Tuning a minibinder against myotubularin-related protein 9

The binder covers a surface of helices and neighbouring loops on the myotubularin phosphatase domain of bovine myotubularin-related protein 9. This surface mixes hydrophobic side chains with acidic groups and exposed backbone, and the 71-residue minibinder meets it with its first three helices. All structures and binding outcomes described here are computed predictions, and none comes from an experiment.

Target sequence: GWHSFLPEQEFELYSSTISEWRLSYVNKEFSVCPSYPPAVIVPKAIDDDALRKVATFRHGGRFPVLSYYHKKNGMVIMRSGQPLTGTNGRRCKEDEKLINATLRAGKRGYIIDTRPLNIAQQARAKGGGFEQEAHYPQWRRIHKSIDRYHILQESLIKLVESCNDQTQNMDRWLSKLEASNWLTHIKEILTTACLAAQCLDREGASILIHGTEGTDSTLQVTSLAQIILEPRSRTIRGFEALIEREWLQAGHPFQQRCAQSAYCNSKQKWESPVFLLFLDCVWQILRQFPCSFEFNENFLIMLFEHAYASQFGTFLGNNESERCKLKLQQKTMSLWSWVNRPSELSKFTNPLFEANNLVIWPSVAPQSLQLWEGIF

Starting binder: MSAREFLRLYFSPKGAKSFELFRLAQEMALRGEASWDEVAQARAILRNPPTPEEVLRKLEEFMREVRERAR

The predicted pose of the binder on its target:
Amino acid sequence: GWHSFLPEQEFELYSSTISEWRLSYVNKEFSVCPSYPPAVIVPKAIDDDALRKVATFRHGGRFPVLSYYHKKNGMVIMRSGQPLTGTNGRRCKEDEKLINATLRAGKRGYIIDTRPLNIAQQARAKGGGFEQEAHYPQWRRIHKSIDRYHILQESLIKLVESCNDQTQNMDRWLSKLEASNWLTHIKEILTTACLAAQCLDREGASILIHGTEGTDSTLQVTSLAQIILEPRSRTIRGFEALIEREWLQAGHPFQQRCAQSAYCNSKQKWESPVFLLFLDCVWQILRQFPCSFEFNENFLIMLFEHAYASQFGTFLGNNESERCKLKLQQKTMSLWSWVNRPSELSKFTNPLFEANNLVIWPSVAPQSLQLWEGIF
Amino acid sequence: MSAREFLRLYFSPKGAKSFELFRLAQEMALRGEASWDEVAQARAILRNPPTPEEVLRKLEEFMREVRERAR
């Protein structure tokens, strides 16, 4: 069909395995969280009235929802927006109960905040914040230093300018490449995804991931953690479903991030290569594990190009609400419908692929990361 | 056209205007004023490997024709 992932169909297939979880249609009219899809998966013990209360406590209504269920141990990755604690330290007992429902008795969980602590503290002045230890005693918070999306656009511009200059010597080129910080951003994202995967798989701890809004770096981390942990996400159909679930339906604003705003009335620049950076991170892992991915580099390049310019409807709009208003399913062919045609699919298939059930652990050391020459 | 050339077009001054025209083609197709085959043709022009100036010129001519047919 037009979508490569439908929550109702996926949940029905695995409902006996994830019996502590349920579908919720609290957002069926996009009124609780405009950036969420109509159907989300939440702990069965948490009713819709509780979800509405949590939505008032989380940035943009983005209450914690299931991102990934780890079949090995039953622990999960959840994603959300930041808590709206403000300067007065507001709490929401329904939020505490929601994320606590993901914990096994006697086990701690981890909250991975993609922001540095100082940025998370400054967010209180704007009505945001972070989970206080006294209110979330079963949760350990980890702060990372993943930059906001504005920084990524400047980094990409510097990288492209560096790669275009054919007159510079090697030393000057290497200096400009380093100054762009592109590979540094890759390292920070991959390091965070590996940390999340390690906490979930090796320690057996459930995880909540958020930054400010939860629509950019949060999704990079949750999707890369799944690529590390879940062999199905490394297949063509599984990766398409990953993008649909963790990016499109999760509310990544593709149109704002991948389009200059000439036809948009806003004067603010919302453009940023968040998704391209994610694809580069996937390429870094693919390069290190060339037999573990059913798709090849051309698949990633094709996704990059269609995110920026496409005759297909898949990457249009900024969330499911907008896609419904635009009637994209009725008016367009999806990218997935085209890619999955046998004649097209062969172009994107990796002949070295060997299916297995292994977790893969990429190196994030600087010497293990390379410029993606297929794009740059 | 390589992905490298696509990316470099995107960051060039004439390329920025070309991508704006491409998005206009998408919007016209959503309104029923252009076909999705015409959007695919606009994409092919965008990806043709001449200079950013030539890409813009070809897209302007193509979009002028699309607008004429939409009337």

Mutations are always in the binder. Each variant is built from and compared with the working design, the best so far, which at first is the starting binder.

1. What does p.Ala3Ser + p.Glu20Arg + p.Glu27Ile do? Predicted binding is about the same, so the working design stays. Binder Ser3 adds a hydrogen bond to target Glu305, and binder Arg20 bonds to target Asn265 and the Cys264 backbone. However, binder position 27 leaves target Tyr263, and binder Arg23 stops resting against target Ala259 and Gln260. These changes may offset each other.

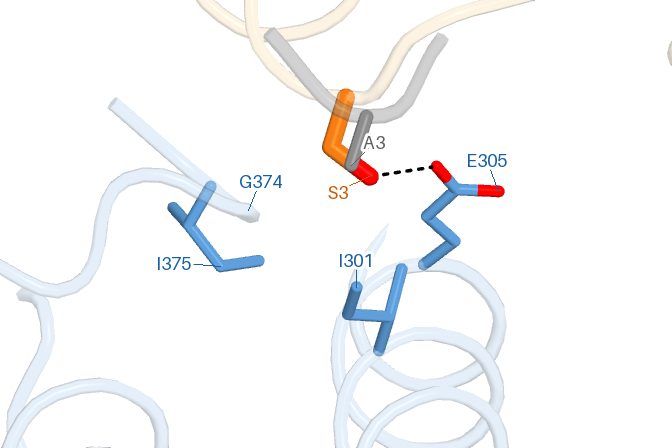
The p.Ala3Ser site, with the old side chain gray, the new one orange, and target Ile301, Glu305 and Ile375 blue. Throughout, dashed lines are the polar contacts of just the one model drawn; the text goes by what most predictions agree on, which may be fewer bonds.

2. How does p.Ala3Trp + p.Phe6Val fare? It is predicted to bind more weakly and is set aside. Binder Trp3 reaches target Ile301 and Glu305, but binder Val6 loses the hold that phenylalanine has on target Phe304, Glu305, Tyr308 and Ala309. Valine is probably too short to cover this partly aromatic patch, though the tryptophan could also contribute.

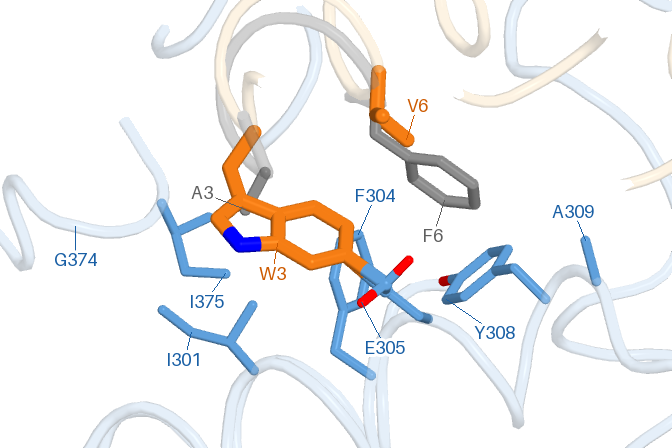
Mutations p.Ala3Trp + p.Phe6Val beside target Ile301, Phe304, Glu305 and Tyr308.

3. What follows from p.Glu27Asp + p.Arg43Ile? The result is a predicted loss, and neither mutation is kept. Binder Arg43 forms a salt bridge with target Glu305 and hydrogen bonds to target His306 and the Ala309 backbone. Isoleucine can make none of these and instead lies against target Ser310 and Gln311. Losing that polar network is a plausible cause, although binder Asp27 also lets go of target Tyr263.

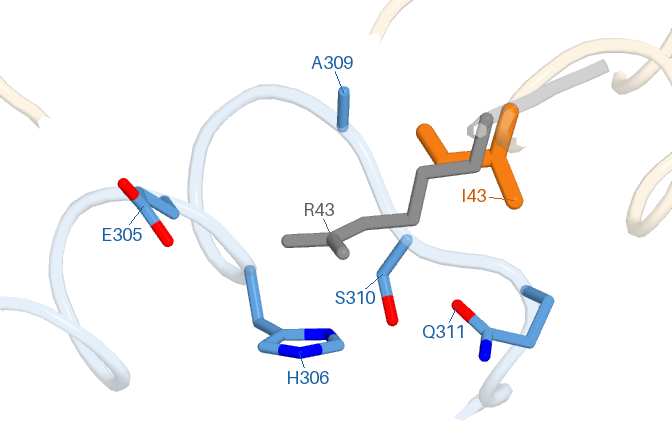
The p.Arg43Ile site with target Glu305, His306, Ala309, Ser310 and Gln311.

4. Where does p.Arg8Ile + p.Phe22Thr + p.Trp36Gln lead? It brings a large predicted loss and is dropped. Binder Ile8 lacks arginine's hydrogen bonds to target Asn164 and the Cys163 backbone. Binder Thr22 only grazes target Ala309 and Ser310, while binder Gln36 gives up tryptophan's packing against target Gln311 and Thr332 and its bond to the Lys331 backbone. All three side chains shrink together, so their costs cannot be separated.

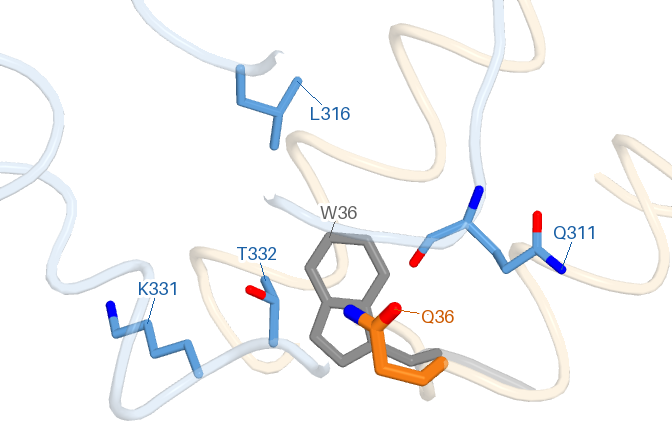
A view of p.Trp36Gln among target Gln311, Leu316, Lys331 and Thr332.

5. What happens with p.Ala3Glu + p.Phe22Tyr + p.Arg47Leu? This variant is predicted to bind far more weakly, so the starting binder remains. Binder Glu3 puts a negative charge near target Glu305, just as binder Leu47 removes a salt bridge to that same residue. Added repulsion and lost attraction are a likely explanation. Binder Tyr22 gains a hydrogen bond to the target Ser310 backbone, but its own effect is unclear.

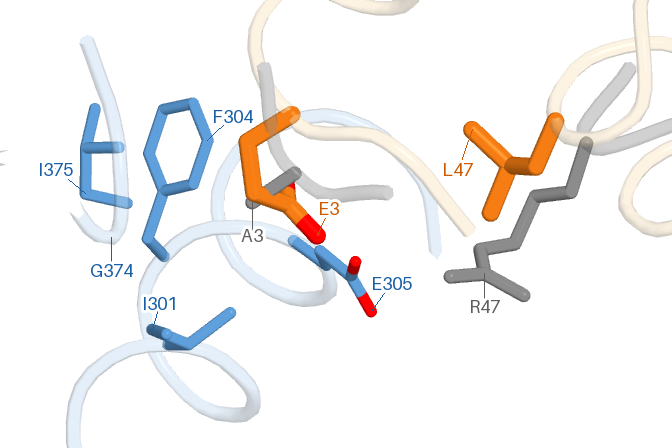
Mutations p.Ala3Glu + p.Arg47Leu near target Ile301, Glu305 and Ile375.

6. How does p.Arg4Lys + p.Phe11Leu compare? It is predicted to bind more tightly and becomes the working design. Binder Lys4 keeps the hydrogen bond to the target Glu373 backbone, loses the one to Phe376 and adds packing against Ile375. Binder Leu11 stays on target Leu156 and Val160 but leaves Ile157. Nearby, binder Arg8 now reaches target Val160 and the Phe376 backbone, and binder Tyr10 bonds to target Gln153. The smaller side chains may let the first helix settle more favorably.

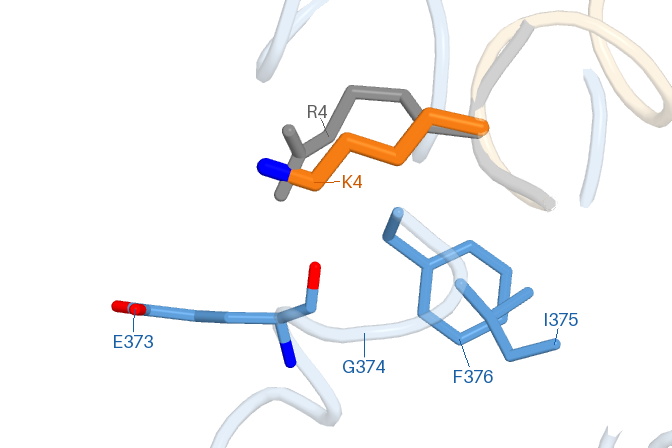
The p.Arg4Lys site beside target Glu373, Gly374, Ile375 and Phe376.

7. What is the effect of p.Phe19Tyr + p.Lys58Leu + p.Arg67Glu? A predicted loss leaves the working design as it is. Binder Phe19 sits against target Tyr308 and Ala309, whereas tyrosine only brushes them, perhaps because its hydroxyl is hard to accommodate. Binder positions 58 and 67, on the fourth helix, make no lasting target contact before or after, though indirect effects remain possible.

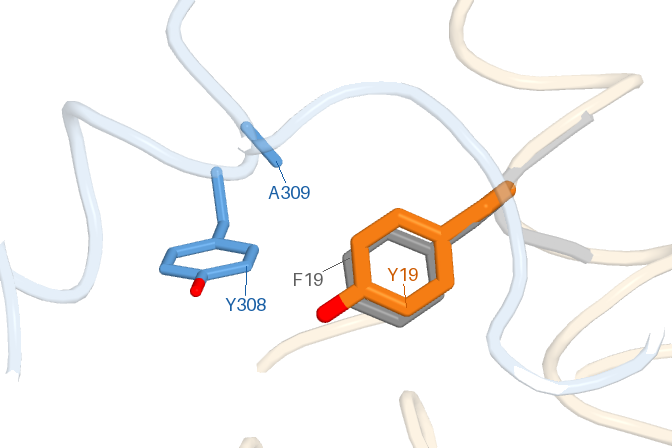
A view of p.Phe19Tyr with target Tyr308 and Ala309.

8. What comes of p.Leu24Ala + p.Glu27Arg + p.Val39Ile? Predicted binding is essentially unchanged, and the variant is not adopted. Binder Ile39 meets target Gln311 just as valine does. Binder positions 24 and 27 lose touch with target Tyr263, and binder Tyr10 loses its bond to target Gln153, suggesting that these contacts are dispensable.

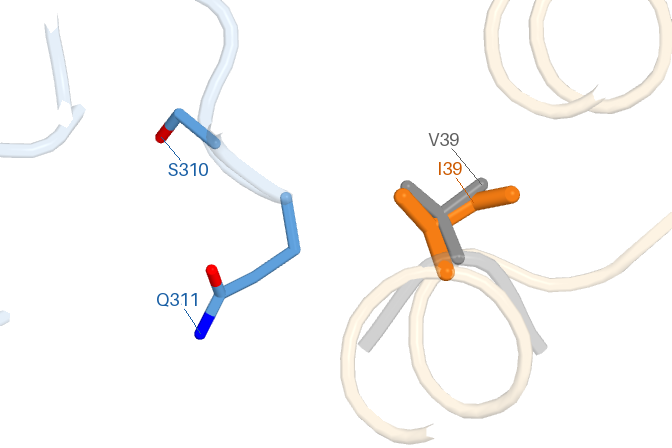
The p.Val39Ile site next to target Ser310 and Gln311.

9. How does the design respond to p.Ser2His + p.Ala3His + p.Arg67Ile? The prediction stays about level, so the working design is retained. Binder His3 keeps contact with target Ile301 and trades Ile375 for a hydrogen bond to Glu305. Meanwhile, binder Arg43 loses its salt bridge to that glutamate, so one interaction may compensate for the other. Binder His2 and Ile67 have no stable target partner.

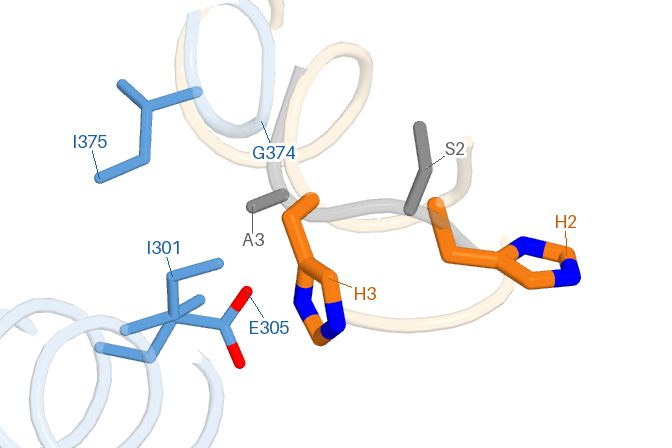
Mutations p.Ser2His + p.Ala3His with target Ile301, Glu305 and Ile375.

10. What does p.Phe22Tyr + p.Glu27His bring? The variant is predicted to bind more weakly and is discarded. Binder Tyr22 preserves the ring's packing and adds hydrogen bonds to the target backbone at Ser310 and Gln311, while binder position 27 loses only glancing contacts. The contacts do not explain this outcome. In general, a new hydrogen bond need not repay the cost of taking polar groups out of water.

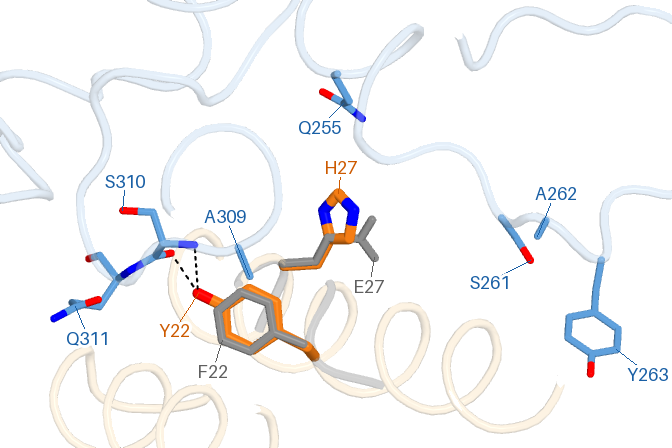
Mutations p.Phe22Tyr + p.Glu27His with target Ser261, Tyr263, Ala309, Ser310 and Gln311.

11. How does p.Phe6Met + p.Glu20Asp + p.Leu46Ser turn out? The predicted loss is large, and nothing carries forward. Binder Met6 retains target Glu305 but loses Phe304, Tyr308 and Ala309, and binder Tyr10 loses its bond to target Glu271. As with valine, a hydrophobic replacement seems unable to stand in for the flat ring. Binder positions 20 and 46 have only faint target contacts to begin with, although swapping leucine for serine could disturb the binder's own packing.

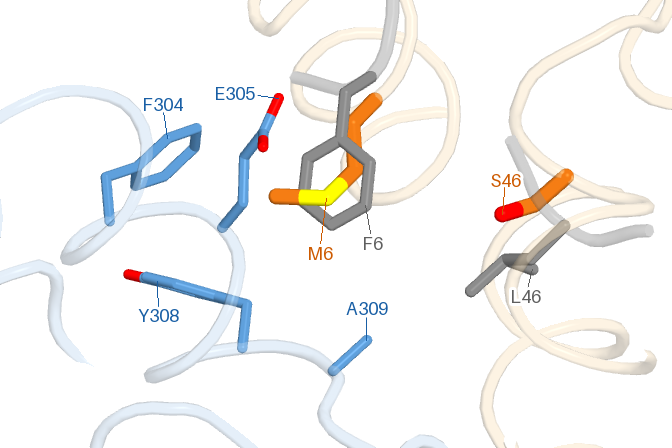
Mutations p.Phe6Met + p.Leu46Ser beside target Phe304, Glu305, Tyr308 and Ala309.

12. What results from p.Leu7Gln + p.Leu30Trp + p.Arg31Met? It is predicted to bind much more weakly and is not kept. Binder Leu7 nestles among target Leu156, Val160, Phe304, Ile375 and Phe376, of which glutamine retains only Phe304. A polar amide probably suits this greasy pocket poorly. Binder Trp30 also lies against target Leu316 and Leu326 but loses the bond from its own backbone to target Lys331. Binder position 31 remains without steady contact.

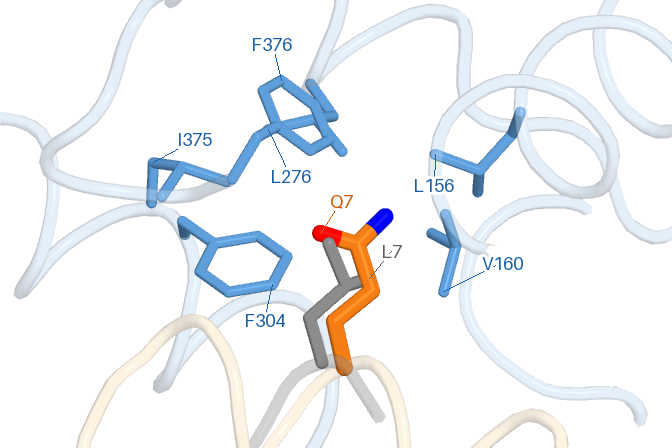
The p.Leu7Gln site among target Leu156, Val160, Phe304, Ile375 and Phe376.

13. What happens with p.Ala3Gly + p.Lys14Leu + p.Lys17Arg? There is a predicted gain, and this variant becomes the working design. Binder Ala3 rests on target Ile301 and Ile375, whereas glycine only skims them and their neighbours. Binder positions 14 and 17 hold no steady target contact either way. The contacts offer no clear explanation, and no single mutation can take the credit.

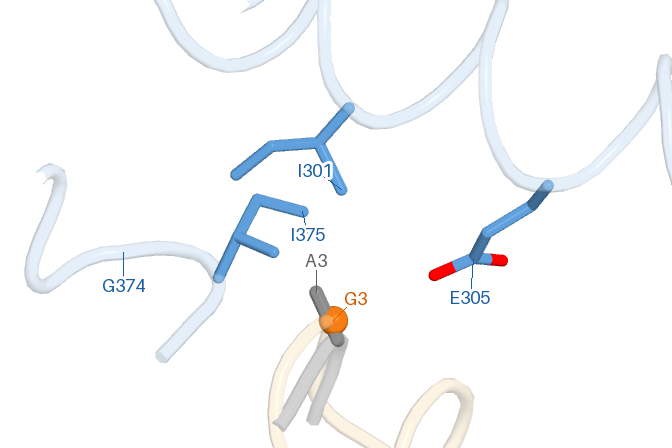
A view of p.Ala3Gly with target Ile301, Glu305, Gly374 and Ile375.

The best design overall is variant 13, which carries p.Ala3Gly + p.Arg4Lys + p.Phe11Leu + p.Lys14Leu + p.Lys17Arg. It is predicted to bind far more tightly than the starting binder, and its interface is modelled with confidence.

Final binder: MSGKEFLRLYLSPLGARSFELFRLAQEMALRGEASWDEVAQARAILRNPPTPEEVLRKLEEFMREVRERAR

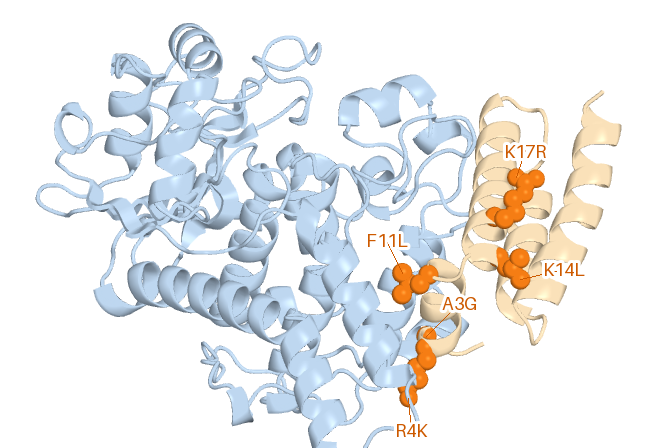
The whole final complex, with the target pale blue, the binder pale orange and side chains that differ from the start as orange spheres.

What does this target want from a binder? Because every variant combines mutations, the preferences at single positions are inferences. On the binder's first helix, the predictions favor Phe6 against target Phe304 and Tyr308, and Leu7 in the adjoining hydrophobic pocket. They favor binder Lys4 and Leu11 as a pair, with Arg8 and Tyr10 supplying hydrogen bonds. Further along the binder, they favor aromatic Phe19, Phe22 and Trp36 over the target stretch from Tyr308 to Gln311, and positively charged binder Arg43 and Arg47 facing target Glu305.

Binder position 3 accepts glycine, alanine, serine or histidine, and contact with target Tyr263 appears optional. The changes to avoid are those that accompany predicted losses: replacing the binder's rings at 6, 22 or 36 with smaller side chains, using tyrosine at 19 or 22, making position 7 polar, removing the arginines at 8, 43 or 47, and placing an acidic side chain beside target Glu305.